# Side-chain swaps in a minibinder against CheD

The target is the chemotaxis protein CheD from an unclassified Methylocaldum.

Target sequence: MRCIAVSPPGFQEIHLRPGDFYFGQGAVRLVTLLGSCVAVILWHPRLCLGGMCHYMLPARGHGRASEPDGRYADEAMELFRREILRAGAPSSEYRARLFGGGNMFSNRSVPAVLNVSARNVEAARNLANRLGSRIDEAHLGGVGYRKLAFELWSGETRLEHRQELIEFSTARRKNESR

Starting binder: MTAEEKKQDRIELLSDQAEIYATTTEEYGEFARETGDDGDREAHQFWEKGYLKLLIAALEELAKVIAQ

A model of the two together, with the target as the first chain:
Amino acid sequence: MRCIAVSPPGFQEIHLRPGDFYFGQGAVRLVTLLGSCVAVILWHPRLCLGGMCHYMLPARGHGRASEPDGRYADEAMELFRREILRAGAPSSEYRARLFGGGNMFSNRSVPAVLNVSARNVEAARNLANRLGSRIDEAHLGGVGYRKLAFELWSGETRLEHRQELIEFSTARRKNESR
Amino acid sequence: MTAEEKKQDRIELLSDQAEIYATTTEEYGEFARETGDDGDREAHQFWEKGYLKLLIAALEELAKVIAQ
């Protein structure tokens, strides 16, 4: 199957929320909104298939689940491994793209254990590394949120990074004392 | 940029921020439930409550802008 550059008529648009996972090919566009969460895309450029996860945490702390839950990066990796195995090509032939992990406001002093964004960014790199997929693109961290679109027919991504946010008085800012 | 275009951009931005604050509230809540340390749990719950207040504020502002 060859990748299609032109948008297919009547393609389906699927919004991925935290924990959602999609893997496939054809006339589908995946869209997602990323604050501190991270999306990982895996794309096979010759088979023209791949997928996206949207995880919110690196791993469960306690307990076990009978089925992988895409809300956790390590379990999203398992979902990818199952689909890649079913598709028949090794994970090293997929290219990885990593997006998200933004901060929604400036905090001067957040210990690493409390920094959700930083923990999710590190998990994304670990996921790609453990699958052996080369990272083609990464747009991680910083201030603001991201809107991401991924076309399963072409393998193209589109990214918008909104850094100028509306502020609310429930959290006072004292930028002059800095 | 017209007044209507500015209103629609503000609605989009508030909607996006509200969705993200809801997600971030859930993230801190899950971290609080996953930790075995009382200090870590309390710190994560503090941030959870902070983001929940931001979600509420964003939704209230969004409602005002839509009603204009």
């Amino acid at each position: 199957m060859r990748c299609i550059a032109v948008s297919p008529p009547g393609f389906q648009e699927i919004h991925l929320r935290p924990g959602d996972f999609y893997f496939g090919q054809g006339a589908v566009r995946l869209v997602t909104l990323l604050g501190s969460c991270v999306a990982v895309i895996l794309w096979h450029p010759r088979l023209c298939l791949g997928g996206m996860c949207h995880y919110m945490l690196p791993a469960r702390g306690h307990g076990r689940a009978s089925e992988p839950d895409g809300r956790y990066a390590d379990e999203a990796m398992e979902l990818f491994r199952r689909e890649i195995l079913r598709a028949g090509a090794p994970s090293s032939e997929y290219r990885a793209r990593l997006f998200g992990g933004g901060n929604m406001f400036s905090n001067r002093s957040v210990p690493a254990v409390l920094n959700v964004s930083a923990r999710n960014v590190e998990a994304a790199r670990n996921l790609a590394n453990r699958l052996g997929s080369r990272i083609d693109e990464a747009h991680l961290g910083g201030v603001g949120y991201r809107k991401l679109a991924f076309e399963l027919w072409s393998g193209e991504t589109r990214l918008e990074h909104r850094q100028e946010l509306i502020e609310f008085s429930t959290a006072r800012r004292k930028n002059e004392s800095r | 940029m017209t007044a209507e275009e500015k209103k629609q951009d503000r609605i989009e931005l508030l909607s996006d921020q509200a969705e993200i604050y809801a997600t971030t509230t859930e993230e801190y809540g899950e971290f609080a439930r996953e930790t075995g340390d009382d200090g870590d749990r309390e710190a994560h719950q503090f941030w959870e409550k902070g983001y929940l207040k931001l979600l509420i504020a964003a939704l209230e502002e969004l409602a005002k802008v839509i009603a204009q």

All structures and binding changes described here are computational predictions, not experimental observations.

## 1. I20M + E30N + E34M

Under I20M + E30N + E34M, predicted binding is far worse than for the starting design, which remains the current lead. On the binder's first helix, Ile20 lies against target Leu33, Gly35, Met104 and Tyr145, Glu30 forms a salt bridge with target Arg71, and Glu34 makes a backbone hydrogen bond to target His62. The mutant cannot be placed reliably, and no single swap can be blamed.

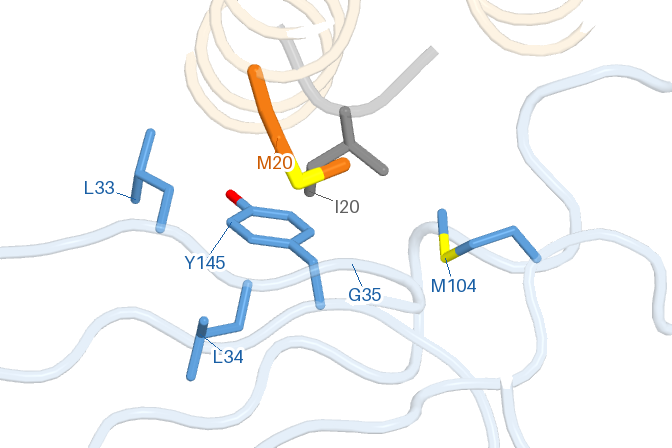
I20M near target Leu33, Gly35, Met104 and Tyr145, with the old side chain gray, the new one orange and target residues blue. The close-ups each come from a single predicted structure, whose polar contacts are dashed; the discussion ignores those that don't recur across predictions.

## 2. D9E + Q17W

Given D9E + Q17W, the model expects diminished binding. Binder position 9 loses its salt bridge to target Arg162. Trp17 keeps the glutamine's contacts with target Leu165 and Ile166 and adds Met104 and Tyr145, but gives up a hydrogen bond to the Ile166 backbone. Binder Arg10 and Leu54 also lose contacts, suggesting that the bulky ring disturbs the surrounding fit.

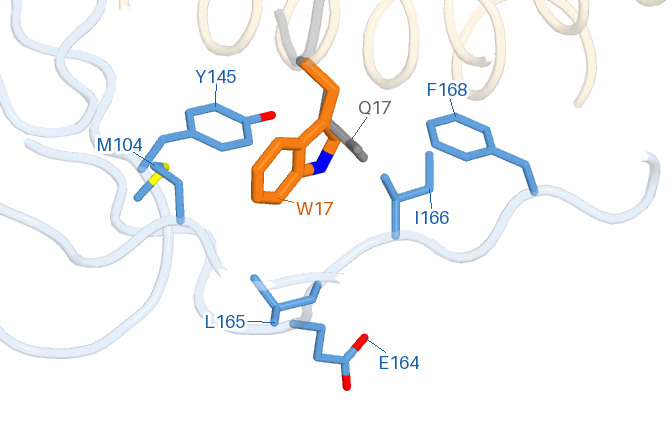
Q17W among target Met104, Tyr145, Leu165 and Ile166.

## 3. D9S + K53R

Introduce D9S + K53R and the result is essentially no shift in predicted binding. Binder Ser9 cannot replace the salt bridge to target Arg162. On the second helix, Lys53 only grazes target Thr170, and arginine finds no lasting partner. Neither original contact appears essential.

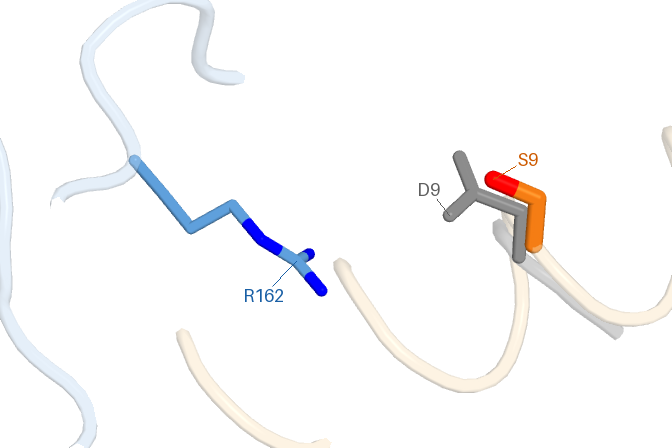
D9S beside target Arg162.

## 4. R10V + T23Q + F31D

Under R10V + T23Q + F31D, modelled binding is much worse, and the binder sits differently. Its position 10 moves from target Ile166 to Met104, position 23 leaves target Pro18 to brush Arg71, and Asp31 loses the phenylalanine's contact with target Leu57. Putting a charge against that hydrophobic surface is a plausible cause, though it is not tested alone.

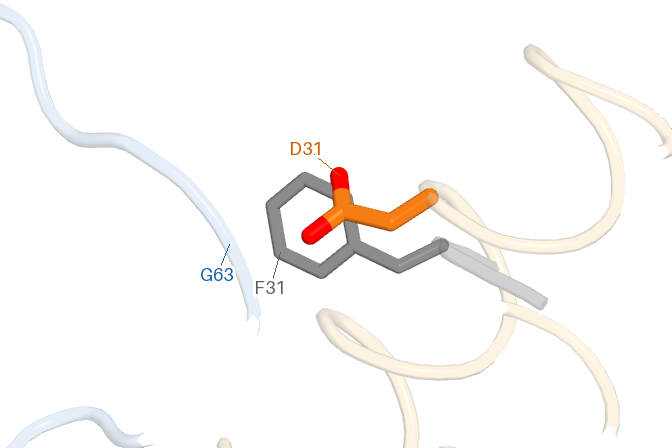
F31D near target Gly63, with the old binder laid onto the new pose.

## 5. D9E + D16I + Q17L

Given D9E + D16I + Q17L, the model expects greatly diminished binding. Binder Asp16 hydrogen-bonds to target Tyr145 and pairs with target Lys147. Isoleucine still touches target Leu33 and Tyr145 but can make neither polar bond. Leu17 loses target Leu165 and the hydrogen bond to Ile166, while Glu9 again misses target Arg162. Burying polar target groups without partners may explain the cost.

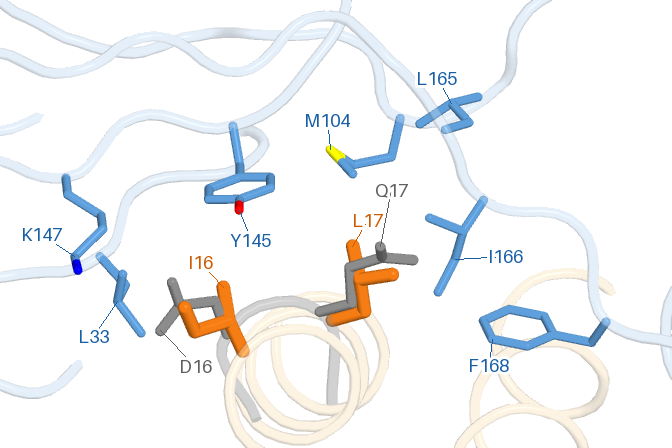
D16I and Q17L facing target Leu33, Tyr145, Lys147 and Ile166.

## 6. A57N

Introduce A57N and predicted binding hardly moves. On the binder's second helix, asparagine keeps the alanine's contact with target Phe168 and adds a hydrogen bond to the target Ser169 backbone. That bond may merely replace one to water.

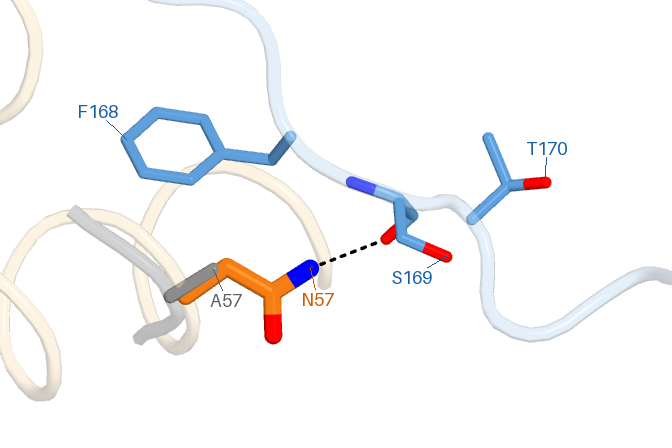
A57N beside target Phe168, Ser169 and Thr170.

## 7. D9N

Under D9N, computed binding is about the same. This swap removes the binder residue's charge while preserving its size, and the salt bridge to target Arg162 disappears. The bridge therefore seems to contribute little, and its loss is unlikely to explain mutants 2 and 5.

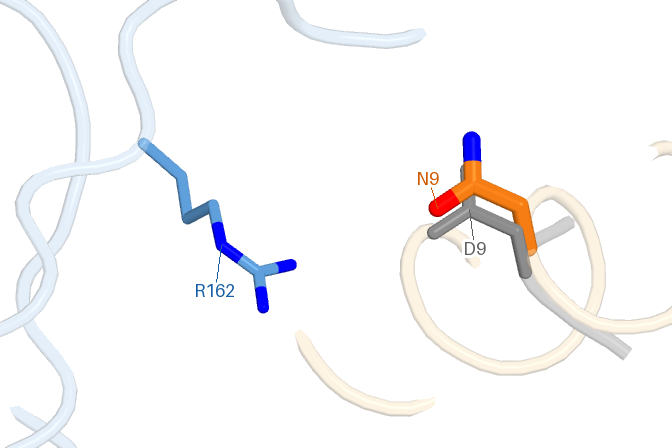
D9N beside target Arg162.

## 8. L13I + E27L + E34L

Given L13I + E27L + E34L, the model expects weaker binding. Binder position 13 trades target Tyr145 and Ile166 for Arg162. Leu27 still touches target Met56 but cannot keep the glutamate's hydrogen bond to target Ser36, and Leu34 rests against target His62 without the earlier backbone bond. The added hydrophobic surface apparently fails to repay these losses.

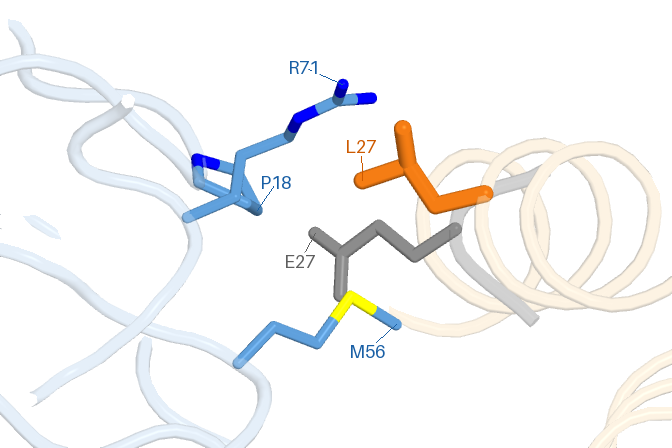
E27L near target Pro18, Met56 and Arg71, with the old binder laid onto the new pose.

## 9. R10V + K53H + L54W

Introduce R10V + K53H + L54W and there is little shift in predicted binding, although the binder adopts another pose. Its Val10 leaves target Ile166 and only skims Tyr145, His53 meets target Pro111, and Trp54 keeps target Phe105 but loses Phe168. The new contacts may offset the old. R10V, also present in mutant 4, is thus tolerated in at least this setting.

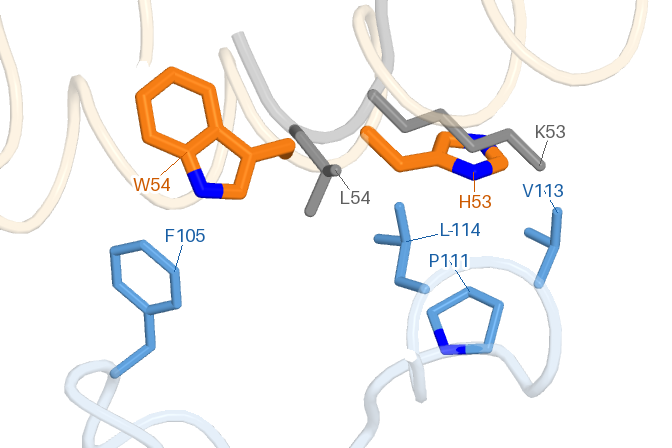
L54W and K53H near target Phe105, Pro111 and Leu114, with the old binder laid onto the new pose.

## 10. E19S + W47F + K53S

Under E19S + W47F + K53S, predicted binding is far worse. In the current lead, Glu19 hydrogen-bonds to target His15 and touches Leu33, Trp47 covers target Phe105 and Val110, and Lys53 is peripheral. All three swaps shrink a side chain, but the model finds no dependable arrangement that would show which loss matters.

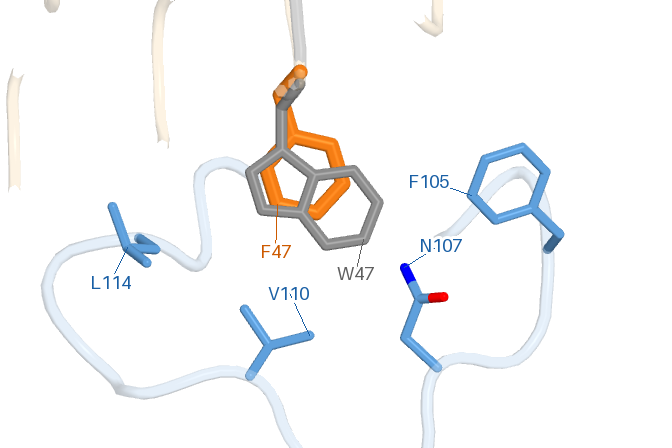
W47F near target Phe105, Val110 and Leu114, with the mutant laid onto the current lead's pose.

## 11. L13Y + Q17D + W47Y

Given L13Y + Q17D + W47Y, the model expects sharply diminished binding and cannot settle on a placement. Binder Leu13 and Gln17 both normally touch target Ile166, while Trp47 meets target Phe105. A charged aspartate beside target Leu165 and Ile166 is a likely liability, but either tyrosine could also contribute.

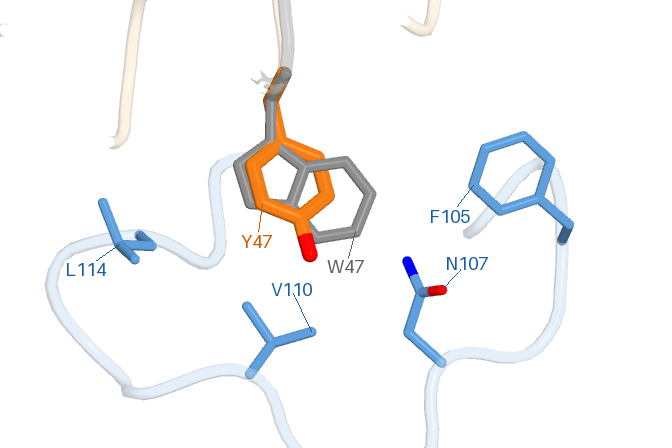
W47Y near target Phe105, Val110 and Leu114, with the mutant laid onto the current lead's pose.

## 12. L13D + W47A

Introduce L13D + W47A and the result is a decline in predicted binding. The binder docks differently, with Asp13 leaving target Tyr145 and Ile166 for a salt bridge to Arg119. Ala47 loses target Phe105 and Val110 and just reaches Met104. Removing hydrophobic bulk from both helices probably undermines the original fit.

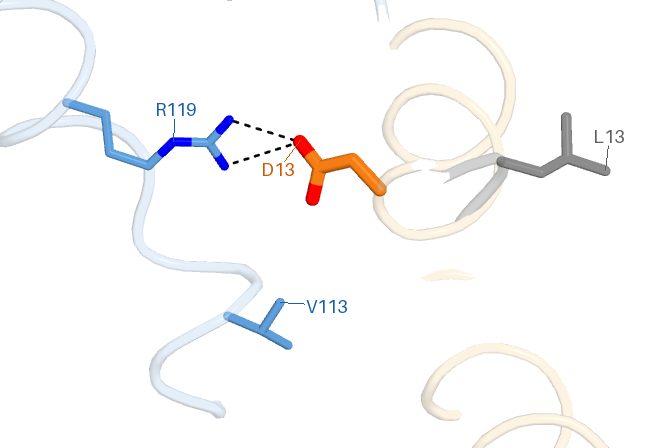
L13D near target Val113 and Arg119, with the old binder laid onto the new pose.

## 13. F31Y + A43M

Under F31Y + A43M, modelled binding is largely unaffected. Binder Tyr31 loses the contact with target Leu57, while Met43 touches target Leu114 as alanine did. The changes could be minor or could cancel. Either way, losing the Leu57 contact need not be costly.

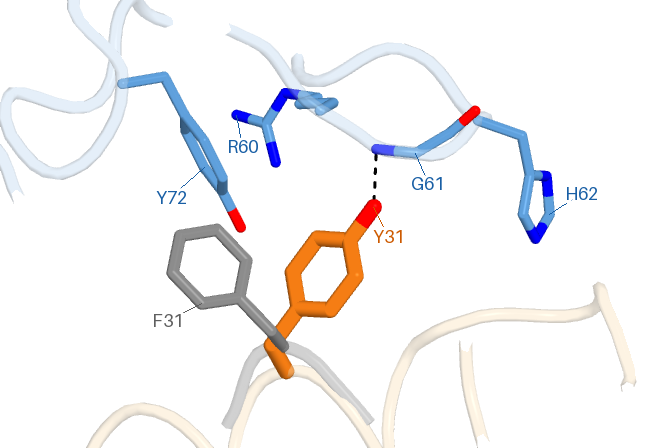
F31Y near target Arg60, His62 and Tyr72, with the old binder laid onto the new pose.

## 14. Q17M + E34N

Given Q17M + E34N, the model expects improved binding, and this mutant becomes the current lead. Binder Met17 gives up the hydrogen bond to target Ile166, retains contact with Leu165 and Ile166, and reaches Met104. Asn34 keeps the backbone bond to target His62 and adds Gly61. A flexible, unbranched side chain may suit the hydrophobic patch at 17 better than tryptophan or leucine, although each is tested only alongside other swaps.

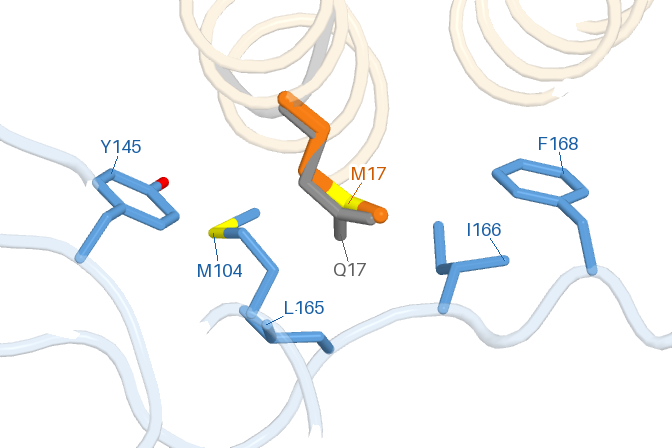
Q17M among target Met104, Tyr145, Leu165 and Ile166.

## 15. G50L

Introduce G50L and predicted binding improves, so the swap joins the current lead. Binder Gly50 has no lasting target contact, whereas leucine reaches target Phe105. It probably fills a hydrophobic gap and may also stabilize the second helix. The binder shifts, bringing its Met17 against target Tyr145. The gain comes despite binder Glu27 losing its hydrogen bond to target Ser36 and binder Glu12 approaching the like-charged target Glu160.

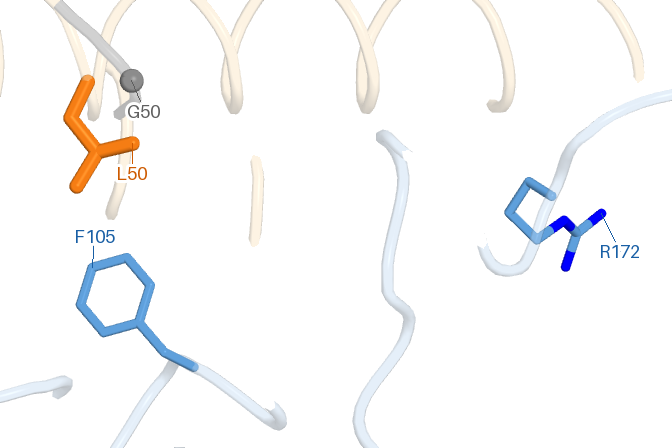
G50L near target Phe105 and Arg172.

## 16. D16W + K64Y

Under D16W + K64Y, predicted binding is much worse, with no trustworthy placement of the binder. Its Lys64 has no regular target partner, so suspicion falls on position 16. Tryptophan is far larger than aspartate and cannot form the salt bridge to target Lys147. As in mutant 5, replacing Asp16 accompanies a large predicted loss.

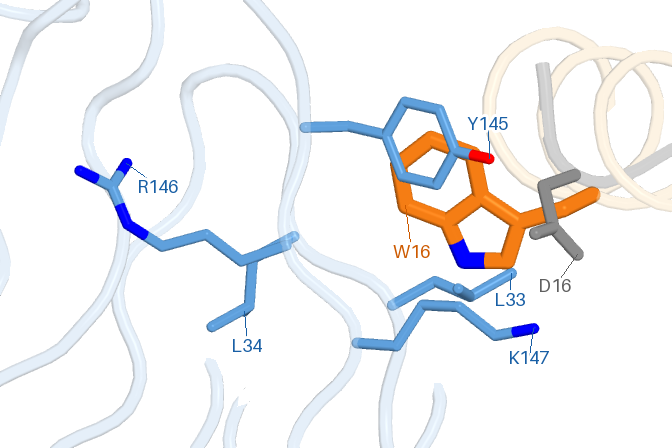
D16W near target Leu33, Tyr145 and Lys147, with the mutant laid onto the current lead's pose.

## 17. T24S + W47L

Given T24S + W47L, the model expects nearly unaltered binding. Binder Ser24 loses a faint contact with target Met56, and Leu47 only brushes target Phe105, Leu114 and Val116, which tryptophan covers. New contacts may compensate, including a hydrogen bond from binder Tyr28 to target Ser36. Trp47 is therefore replaceable here, perhaps because binder Leu50 now also covers target Phe105.

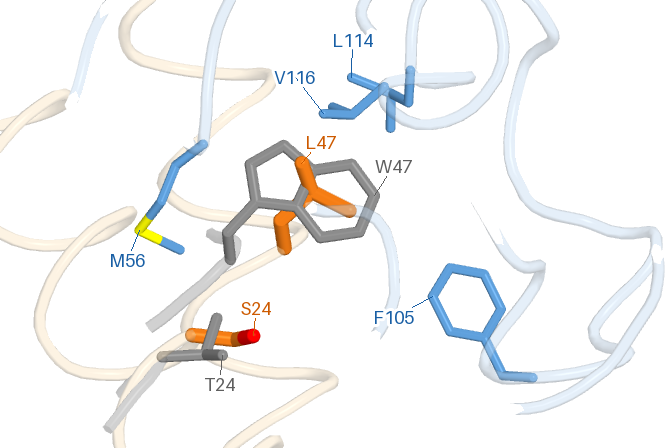
W47L and T24S near target Met56, Phe105, Leu114 and Val116.

## 18. Y21F + T23I + N34E

Introduce Y21F + T23I + N34E and the result is an improvement in predicted binding, making this the current lead. Binder Phe21 keeps target Met104 without the tyrosine hydroxyl, and Ile23 extends from target Pro18 to Arg17. Asn34 has by now lost its contacts, and the restored glutamate pairs with target Arg71 despite lying near Asp69, while binder Glu30 loses that pairing. Binder Leu50 and Lys53 also gain target Phe168. Better hydrophobic coverage and the new salt bridge may both help.

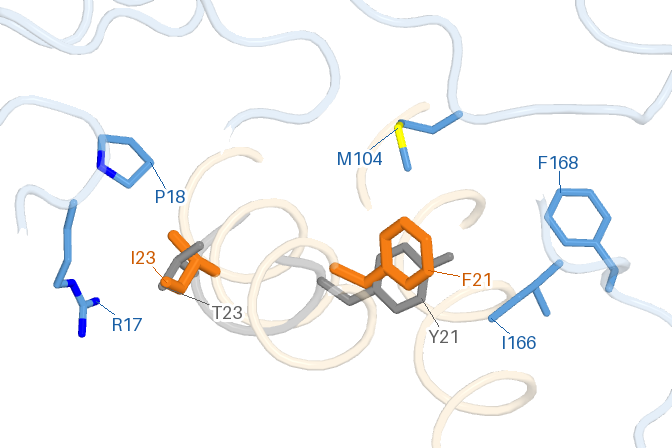
T23I and Y21F near target Arg17, Pro18 and Met104.

## The final design and what the predictions favor

Mutant 18 is the best design overall. It differs from the start by Q17M + Y21F + T23I + G50L, and is predicted to bind far better, through a confidently modelled interface.

Final binder: MTAEEKKQDRIELLSDMAEIFAITTEEYGEFARETGDDGDREAHQFWEKLYLKLLIAALEELAKVIAQ

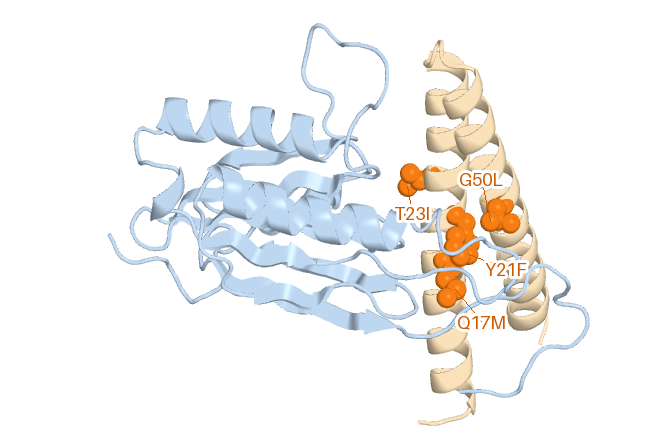
The final complex, with the target pale blue, the binder pale orange and side chains that differ from the start as orange spheres.

The predictions favor hydrophobic coverage from both binder helices. On the first, Met17 and Ile20 meet target Tyr145, Phe21 meets target Met104, Ile23 meets target Pro18, and Phe31 lies against target Met56 and Leu57. On the second, Trp47, Leu50, Tyr51 and Leu54 surround target Phe105, with both leucines also reaching Phe168. Only Leu50 is shown to help on its own, and position 47 can accept leucine in its presence.

Among polar contacts, the predictions most favor keeping binder Asp16 against target Tyr145 and Lys147. Binder Glu27 and Glu34 complement target Arg71, while positions 9, 53 and 57 appear tolerant. Although the evidence comes from combined swaps, the predictions argue against hydrophobic replacements for Asp16, tryptophan at 17, and aspartate at the hydrophobic contacts made by binder positions 13, 17 and 31.